The target was a PadR family transcriptional regulator from Pseudonocardiaceae: MEISQLLKGVLDLAVLAVLREQDGYGYDVLRRLRQAGLDEVGDASVYGTLRRLYKAGLLTSYVVPSEEGPHRKYYSMNELGRQRLAEAGRTWHSFAKTMDDLLGEAA

The starting binder was an antibody Fv, with heavy-chain and light-chain variable domains: VH: EVQLVESGGGLVQPGGSLRLSCAASGFTFSFNEIHWVRQAPGKGLEWVASIEVATGFSYYADSVKGRFTISADTSKNTAYLQMNSLRAEDTAVYYCARELGGDEVPDGFEYWGQGTLVTVSS VL: DIQMTQSPSSLSASVGDRVTITCRASQSNINNLAWYQQKPGKAPKLLIYSASILDSGVPSRFSGSRSGTDFTLTISSLQPEDFATYYCQQLGSGDETFGEGTKVEIK

Predicted starting complex, target first:
């Protein structure tokens, strides 16, 4: 099974986890996901996820002006987003433990 | 150069259907949102629907939910608005507009088509 | 859903006048607001995004500001080409709502 198939169910959680550490623009979030080992994640998936989370009221955005390059749109996780991450993180840990038990830990 | 061209407007009877097209050029279609905004004669602007082109996720105003469907075909750089169960109050000029995706600004509709008229009348 | 109450619905002004148009949001969670200019028979033109940032090529006589749920478009010295209808638009979570418009007419 490829990591991209596993990622389909959890990309929202991964993006929120990245933003918990620091606000970011879309390419920055993509870069941080890839640095964490999610090399197969694509630009469109990350930008679409950020937009969906924003429309769901879990993120805010702001523009950082720049005199030397393009202005960039940053995303910030708000309190509802932090609550969603905590809840989804608990769900993930429970699921991961179940799968580890089923697969025979340290196989 | 960025261009958006609407087509498919016309006269239709109440309860009828019509499909609008928004042909895009001059930009990478897949990283954008395409929006439909309508304006009834002598009235203000009303947002109708949008689509995130890369993912296919779509959003609708309450006034059109269940009747209108937005879609996109990246191979043709074209978005569509399928309008079913049309009513007289759907009579308007329909514009398509682009909202930039990704990290880019502005956060608004910088590019608009010139509009296509839809008239719903007996 | 978020309502945008725009005022006034119309105003008459002379070249050189300072013109102020307001939009009030029904909810306080609006982070992104745009202002558009529309002339008869034409598509709207973006003037301001993120409440206060001028779009490229927009004259500096246009400005936008925010105080709580109140958003203001100001034209510091009205020019002949500024006679038009102006709309605000909230670009927030959920829907994308326009104000009702303000027609600026020559006195």
């Amino acid at each position: 099974m490829e990591i991209s198939q596993l990622l389909k169910g959890v990309l929202d959680l991964a993006v929120l986890a990245v933003l918990r550490e620091q606000d970011g623009y879309g390419y920055d979030v993509l870069r941080r996901l890839r640095q964490a080992g999610l090399d197969e994640v694509g630009d469109a998936s990350v930008y679409g996820t950020l937009r969906r989370l924003y429309k769901a009221g879990l993120l805010t955005s702001y523009v950082v002006p720049s005199e030397e390059g393009p202005h960039r749109k940053y995303y910030s996780m708000n309190e509802l987003g932090r609550q969603r991450l905590a809840e989804a993180g608990r769900t993930w840990h429970s699921f991961a433990k179940t799968m580890d038990d089923l697969l025979g830990e340290a196989a | 150069e960025v261009q958006l061209v609407e087509s498919g407007g016309g006269l239709v009877q109440p309860g009828g259907s019509l499909r609008l097209s928004c042909a895009a050029s001059g930009f990478t279609f897949s990283f954008n949102e395409i929006h439909w905004v309508r304006q009834a004669p002598g009235k203000g602007l009303e947002w109708v629907a949008s689509i995130e082109v890369a993912t296919g996720f779509s959003y609708y105003a309450d006034s059109v939910k269940g009747r209108f469907t937005i879609s996109a075909d990246t191979s043709k750089n074209t978005a569509y608005l399928q309008m079913n169960s049309l009513r007289a109050e759907d009579t308007a000029v329909y514009y398509c507009a682009r909202e930039l995706g990704g990290d880019e600004v502005p956060d608004g509709f910088e590019y608009w088509g010139q509009g296509t008229l839809v008239t719903v009348s007996s | 859903d978020i309502q945008m109450t725009q005022s006034p619905s119309s105003l008459s002004a002379s070249v050189g006048d300072r013109v102020t148009i307001t939009c009030r949001a029904s909810q306080s969670n609006i982070n992104n607001l745009a202002w558009y200019q529309q002339k008869p028979g034409k598509a709207p033109k973006l003037l301001i995004y993120s409440a206060s940032i001028l779009d490229s090529g927009v004259p500096s006589r246009f400005s936008g500001s925010r105080s709580g749920t109140d958003f203001t478009l100001t034209i510091s010295s009205l020019q002949p080409e500024d006679f038009a209808t102006y709309y605000c638009q909230q670009l927030g979570s959920g829907d994308e709502t326009f104000g009702e418009g303000t027609k600026v007419e020559i006195k």

Residues are numbered sequentially along each chain, not by an antibody convention. The site on the target comprised Gly26, Tyr27, Asp43, Ala44, Ser45, Tyr47, Gly48, Arg51, Arg52, Tyr54 and Lys55 in helices, Val63, Arg72 and Lys73 in strands, and Tyr25, Pro70 and His71 in loops. All structures and binding outcomes here were computed, not measured.

Each round edited the incumbent, the best design so far. The starting Fv could not be placed reliably on the target, so its residues had no assignable contacts.

Round 1 made light-chain Tyr49Asp, replacing a framework aromatic ring just before CDR-L2 with a short acid. Judged against the incumbent, the edit conferred diminished predicted binding. The variant had no dependable pose either, so contacts could not explain the loss.

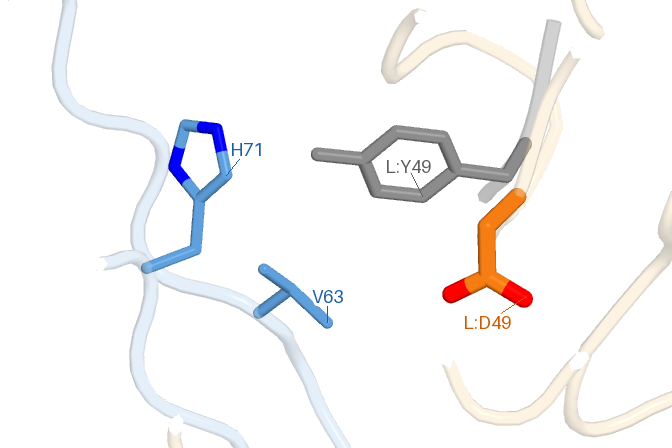
Light-chain Tyr49Asp is shown with the old side chain in gray, the new one in orange, and target Val63 and His71 in blue. Throughout, dashed lines are the polar contacts of just the one model drawn; the text follows the consensus of the predictions, so the two can differ.

Round 2 made heavy-chain Ala54Met + Thr55Tyr + Tyr59Phe in CDR-H2, enlarging two small side chains and removing a hydroxyl from a ring. Engineered into the incumbent, these edits preserved predicted binding. The added bulk brought no defined interface and was not kept.

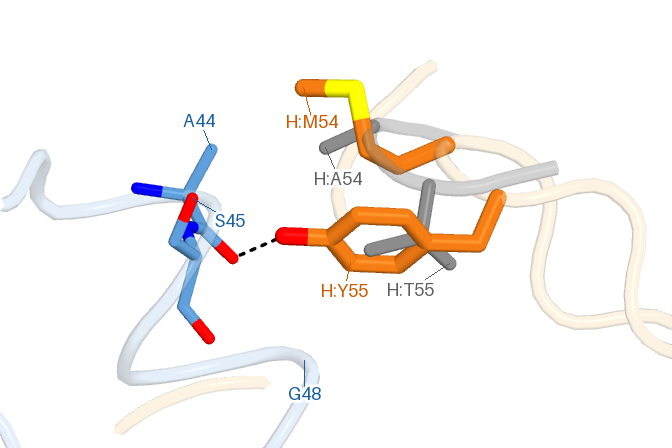
Heavy-chain Ala54Met + Thr55Tyr is shown with target Ala44, Ser45 and Gly48.

Round 3 made heavy-chain Tyr59Phe + Asp103Arg, pairing the same hydroxyl removal with a charge reversal in CDR-H3. Where these edits were made, predicted affinity slipped. Arginine might be unwelcome at a site so rich in basic residues, but its effect was not isolated.

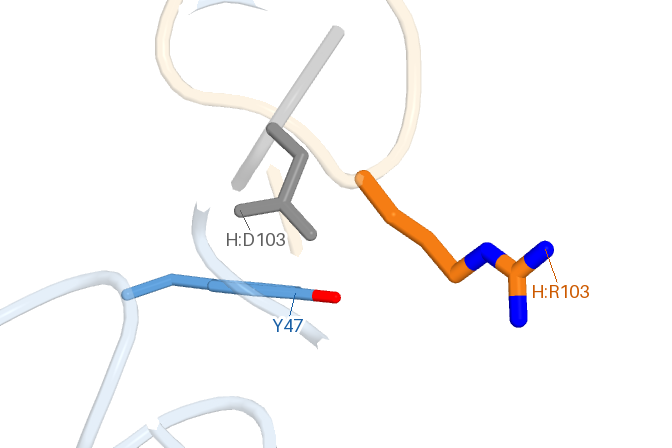
Heavy-chain Asp103Arg is shown with target Tyr47, the old binder laid onto the new pose.

Round 4 combined heavy-chain Phe57Lys + light-chain Asn32Ser, trading a CDR-H2 ring for a flexible cation and a CDR-L1 amide for a hydroxyl. With this pair, the modelled binder appeared to hold the target less tightly. Its placement stayed uncertain, and neither edit could be singled out.

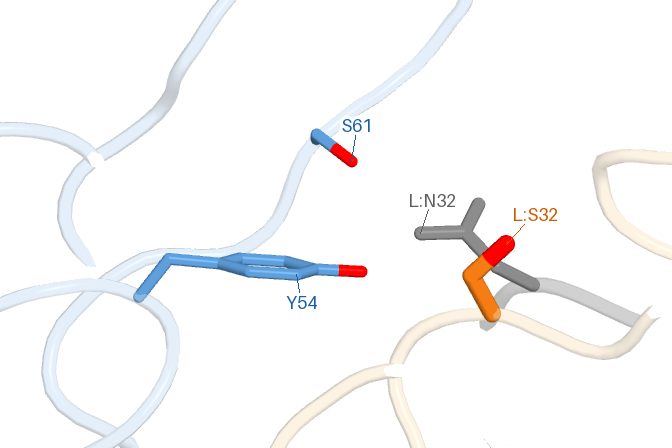
Light-chain Asn32Ser is shown with target Tyr54 and Ser61.

Round 5 combined heavy-chain Phe57Gln + heavy-chain Asp107Arg + light-chain Ser93Asp. These put an amide in CDR-H2, reversed a CDR-H3 charge and added an acid to CDR-L3. The prediction suggested poorer binding, with no trustworthy contacts to show why.

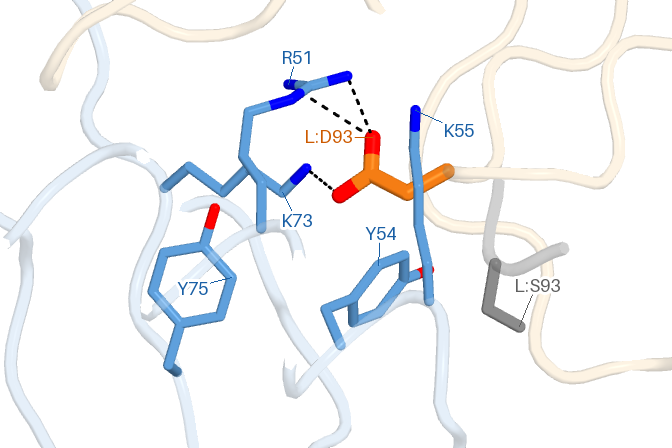
Light-chain Ser93Asp is shown with target Arg51, Tyr54, Lys55, Lys73 and Tyr75, the old binder laid onto the new pose.

Round 6 made heavy-chain Val105Leu + Asp107Pro in CDR-H3, lengthening a hydrophobic side chain and replacing an acid with proline. After these edits, computed affinity was lower. Proline restricts the backbone and may have disfavored a useful loop shape, though the lost charge or the leucine could also have mattered.

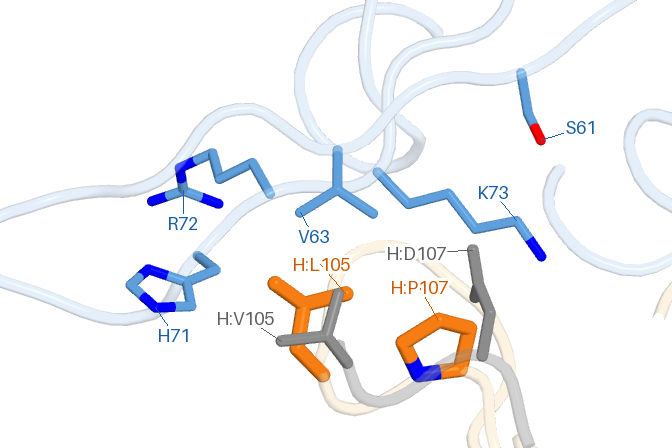
Heavy-chain Val105Leu + Asp107Pro is shown with target Ser61, Val63, His71, Arg72 and Lys73.

Round 7 made heavy-chain Ser50Gly + Phe57Trp + Gly102Pro, giving CDR-H2 a flexible glycine and a larger ring while stiffening CDR-H3. Against the incumbent, the set conferred diminished predicted binding. No reliable pose emerged to separate the effects of size and flexibility.

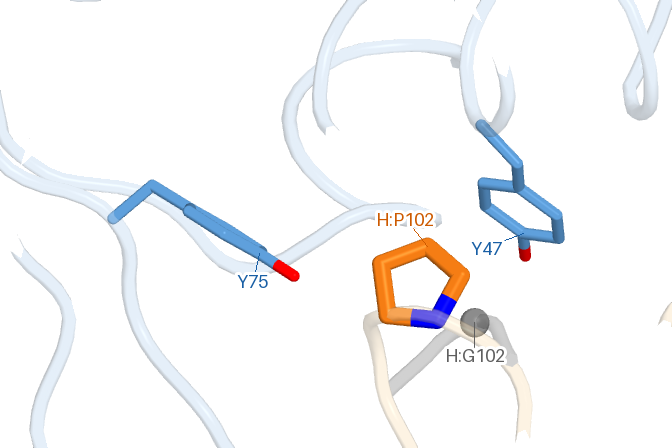
Heavy-chain Gly102Pro is shown with target Tyr47 and Tyr75.

Round 8 combined heavy-chain Asp107Ala + light-chain Leu91Ile, removing a CDR-H3 carboxylate and shifting a side-chain branch in CDR-L3. Built into the incumbent, the pair loosened modelled binding. Three replacements of heavy-chain Asp107 had now accompanied losses, hinting that the acid was useful, although none was tested alone.

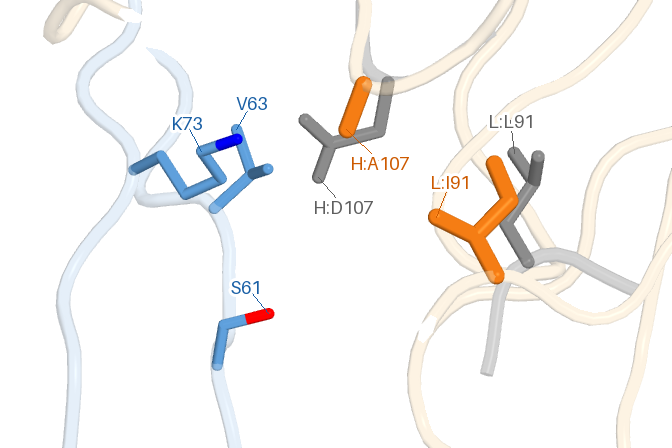
Heavy-chain Asp107Ala + light-chain Leu91Ile is shown with target Ser61, Val63 and Lys73.

Round 9 made heavy-chain Asp103Asn, removing a CDR-H3 charge while nearly preserving shape. Here predicted affinity slipped. There were no dependable contacts to inspect, but so conservative a single edit suggested that the carboxylate itself mattered, consistent with round 3.

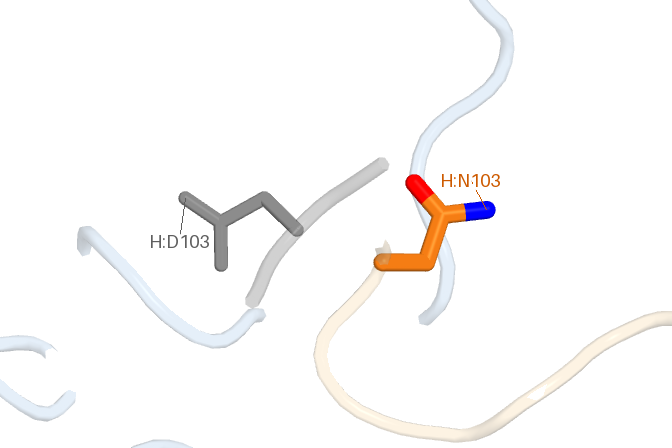
Heavy-chain Asp103Asn is shown with the old binder laid onto the new pose and no target residue near enough to draw.

Round 10 made heavy-chain Thr55Ser + Phe57His + Gly102Ser, making CDR-H2 less hydrophobic and adding a small polar side chain to CDR-H3. With these edits, the binder appeared to bind less tightly in the prediction. Its position remained unresolved, as did the cause.

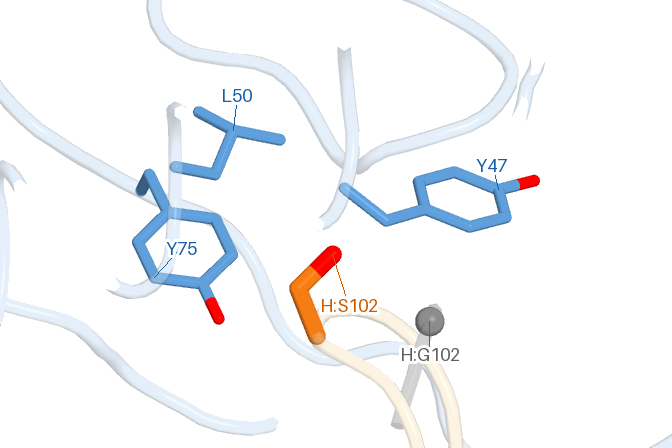
Heavy-chain Gly102Ser is shown with target Tyr47, Leu50 and Tyr75.

Round 11 made light-chain Ile53Thr + Leu91Pro, introducing a hydroxyl in CDR-L2 and a backbone constraint in CDR-L3. Modelling suggested poorer binding. Both edits reduced hydrophobic surface, but no credible interface tied that to the result.

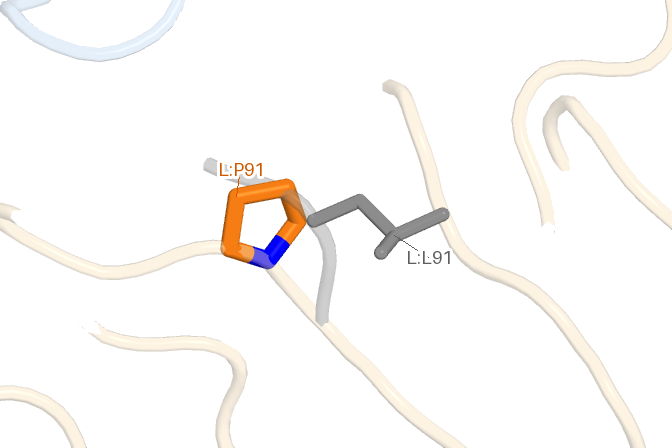
Light-chain Leu91Pro is shown with the old binder laid onto the new pose and no target residue near enough to draw.

Round 12 made heavy-chain Glu104Trp, exchanging a CDR-H3 acid for a large aromatic. After the edit, expected affinity was lower. The cost may have come from bulk or from losing a charge complementary to the basic site. The starting design remained the incumbent.

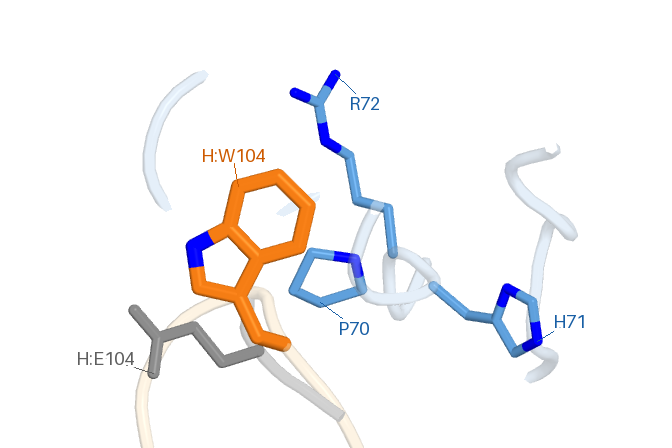
Heavy-chain Glu104Trp is shown with target Pro70, His71 and Arg72.

Round 13 made heavy-chain Glu99Phe + Gly101Leu, replacing an acid and a glycine early in CDR-H3 with hydrophobic residues. Judged against the incumbent, the pair conferred greatly improved predicted binding, and both edits were carried forward.

The Fv now had a well-defined pose, with heavy-chain Phe99 and Leu101 both resting against target Arg51. Although arginine is charged, its aliphatic stem and flat guanidinium group offer surfaces for packing, and an aromatic ring can add a cation–π attraction. Such packing plausibly anchored the loop, and replacing glycine may also have steadied it. The two contributions were not separated.

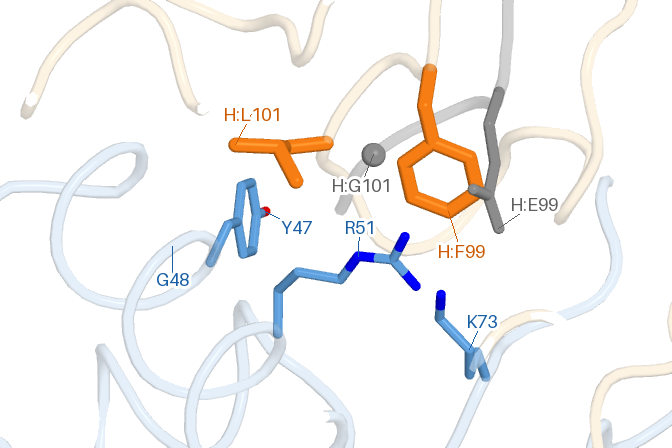
Heavy-chain Glu99Phe + Gly101Leu is shown with target Tyr47, Gly48, Arg51 and Lys73.

Round 14 made heavy-chain Phe57Tyr + Pro106Asp. In CDR-H2, Phe57 had lain against target Arg52, while Pro106 in CDR-H3 had no consistent target partner. Engineered into the incumbent, the edits loosened predicted binding and were dropped.

Heavy-chain Tyr57 still met target Arg52, but the salt bridge from heavy-chain Glu52 to that arginine disappeared, and the new Asp106 found no lasting contact. The added hydroxyl may have disturbed the arrangement around the arginine, or the unpaired acid may have carried a cost.

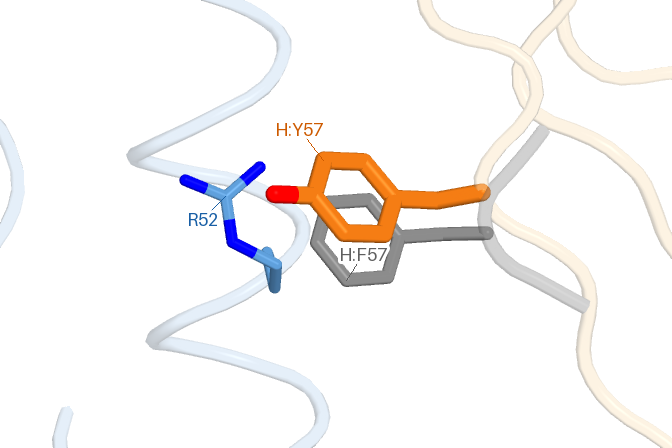
Heavy-chain Phe57Tyr is shown with target Arg52.

Round 15 combined heavy-chain Thr55Asp + light-chain Asn32Asp + light-chain Leu91Tyr. The old residues had only grazed the target: the CDR-H2 threonine at Arg52, the CDR-L1 asparagine at Tyr54, and the CDR-L3 leucine at Arg51 and Tyr54. Where these edits were made, predicted affinity climbed, and the variant became the incumbent.

Heavy-chain Asp55 hydrogen-bonded to target Ser45 and light-chain Asp32 to target Tyr54, each also packing against its partner. Carboxylates are good acceptors for such hydroxyls. Light-chain Tyr91 made a backbone hydrogen bond to target Arg51, leaving the role of its ring unclear. Elsewhere, heavy-chain Glu52 gained packing against target Arg52, while heavy-chain Tyr59 lost its packing against target Lys55, as did light-chain Ile53 against target His71. The new hydrogen bonds probably outweighed those losses, but the credit belonged to the set.

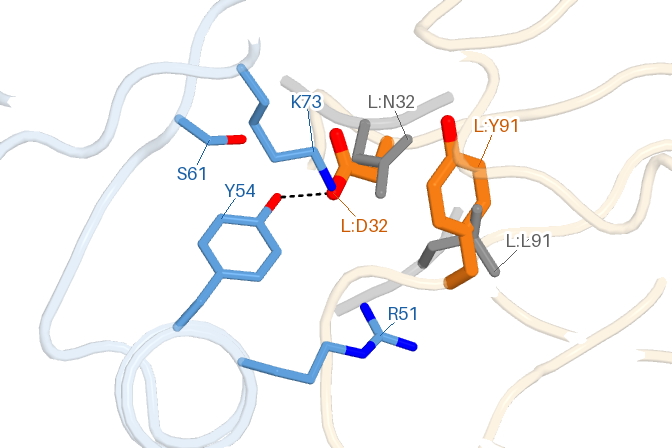
Light-chain Asn32Asp + Leu91Tyr is shown with target Arg51, Tyr54, Ser61 and Lys73.

Round 16 made heavy-chain Pro106Asp alone, at a CDR-H3 position that still lacked a stable target contact. With this edit, the modelled binder appeared to bind far more tightly, and it replaced the incumbent.

Heavy-chain Asp106 formed salt bridges with target Arg51 and Lys73 and packed against the lysine. Heavy-chain Asp103 gained a hydrogen bond and packing with target Tyr47, and heavy-chain Ala54 settled against target Ala44. In exchange, heavy-chain Asp107 lost its bridge to target Lys73, and heavy-chain Glu33 and Glu52 lost packing against target Arg51 and Arg52, respectively. One acid reaching two cations likely drove the gain, perhaps helped by releasing the proline constraint. The same aspartate had gone unpaired in round 14, so either Phe57Tyr had interfered or the round 15 edits were needed to position it.

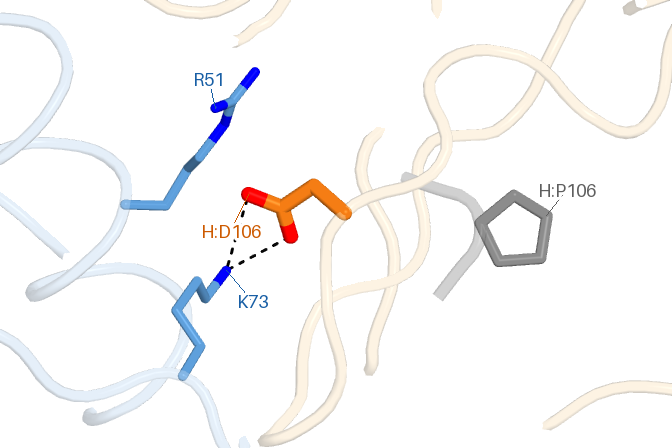
Heavy-chain Pro106Asp is shown with target Arg51 and Lys73, the old binder laid onto the new pose.

The best design overall carried heavy-chain Thr55Asp + Glu99Phe + Gly101Leu + Pro106Asp and light-chain Asn32Asp + Leu91Tyr. It had a confidently modelled interface and far better predicted binding than the start.

Its sequence was: VH: EVQLVESGGGLVQPGGSLRLSCAASGFTFSFNEIHWVRQAPGKGLEWVASIEVADGFSYYADSVKGRFTISADTSKNTAYLQMNSLRAEDTAVYYCARFLLGDEVDDGFEYWGQGTLVTVSS VL: DIQMTQSPSSLSASVGDRVTITCRASQSNINDLAWYQQKPGKAPKLLIYSASILDSGVPSRFSGSRSGTDFTLTISSLQPEDFATYYCQQYGSGDETFGEGTKVEIK

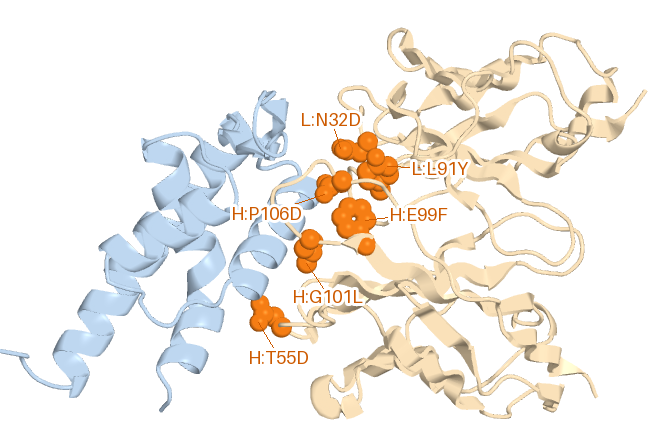
The whole final complex is shown with the target in pale blue, the binder in pale orange, and side chains that differ from the start as orange spheres.

The predictions favored a binder that surrounded target Arg51 with both nonpolar surface and negative charge. Heavy-chain Phe99 and Leu101 supplied the packing, while heavy-chain Glu33, heavy-chain Asp106 and light-chain Glu96 supplied salt bridges, the latter two also reaching target Lys73 and Lys55, respectively. Target Arg52 received a similar pairing of ring and acid from heavy-chain Phe57 and Glu52.

Around that center, the models favored short hydrogen-bond acceptors: heavy-chain Asp55 for target Ser45, light-chain Asp32 for target Tyr54, and heavy-chain Asp103 for target Tyr47 and the backbone of Gly26 and Tyr27. Nonpolar heavy-chain Phe31, Ala54 and Val105 added packing, and light-chain Tyr91 and Gly94 added backbone hydrogen bonds.

In the starting background, the predictions disfavored neutralizing heavy-chain Asp103 or replacing heavy-chain Glu104 with tryptophan. Every variant that introduced a basic residue or replaced heavy-chain Phe57 or Asp107 also fared worse, although always with other edits present. Net charge alone was an incomplete guide, since one large predicted gain removed an acid and the other added one. What the predictions favored was acids placed within reach of specific partners, alongside hydrophobic side chains packed against the target's arginines.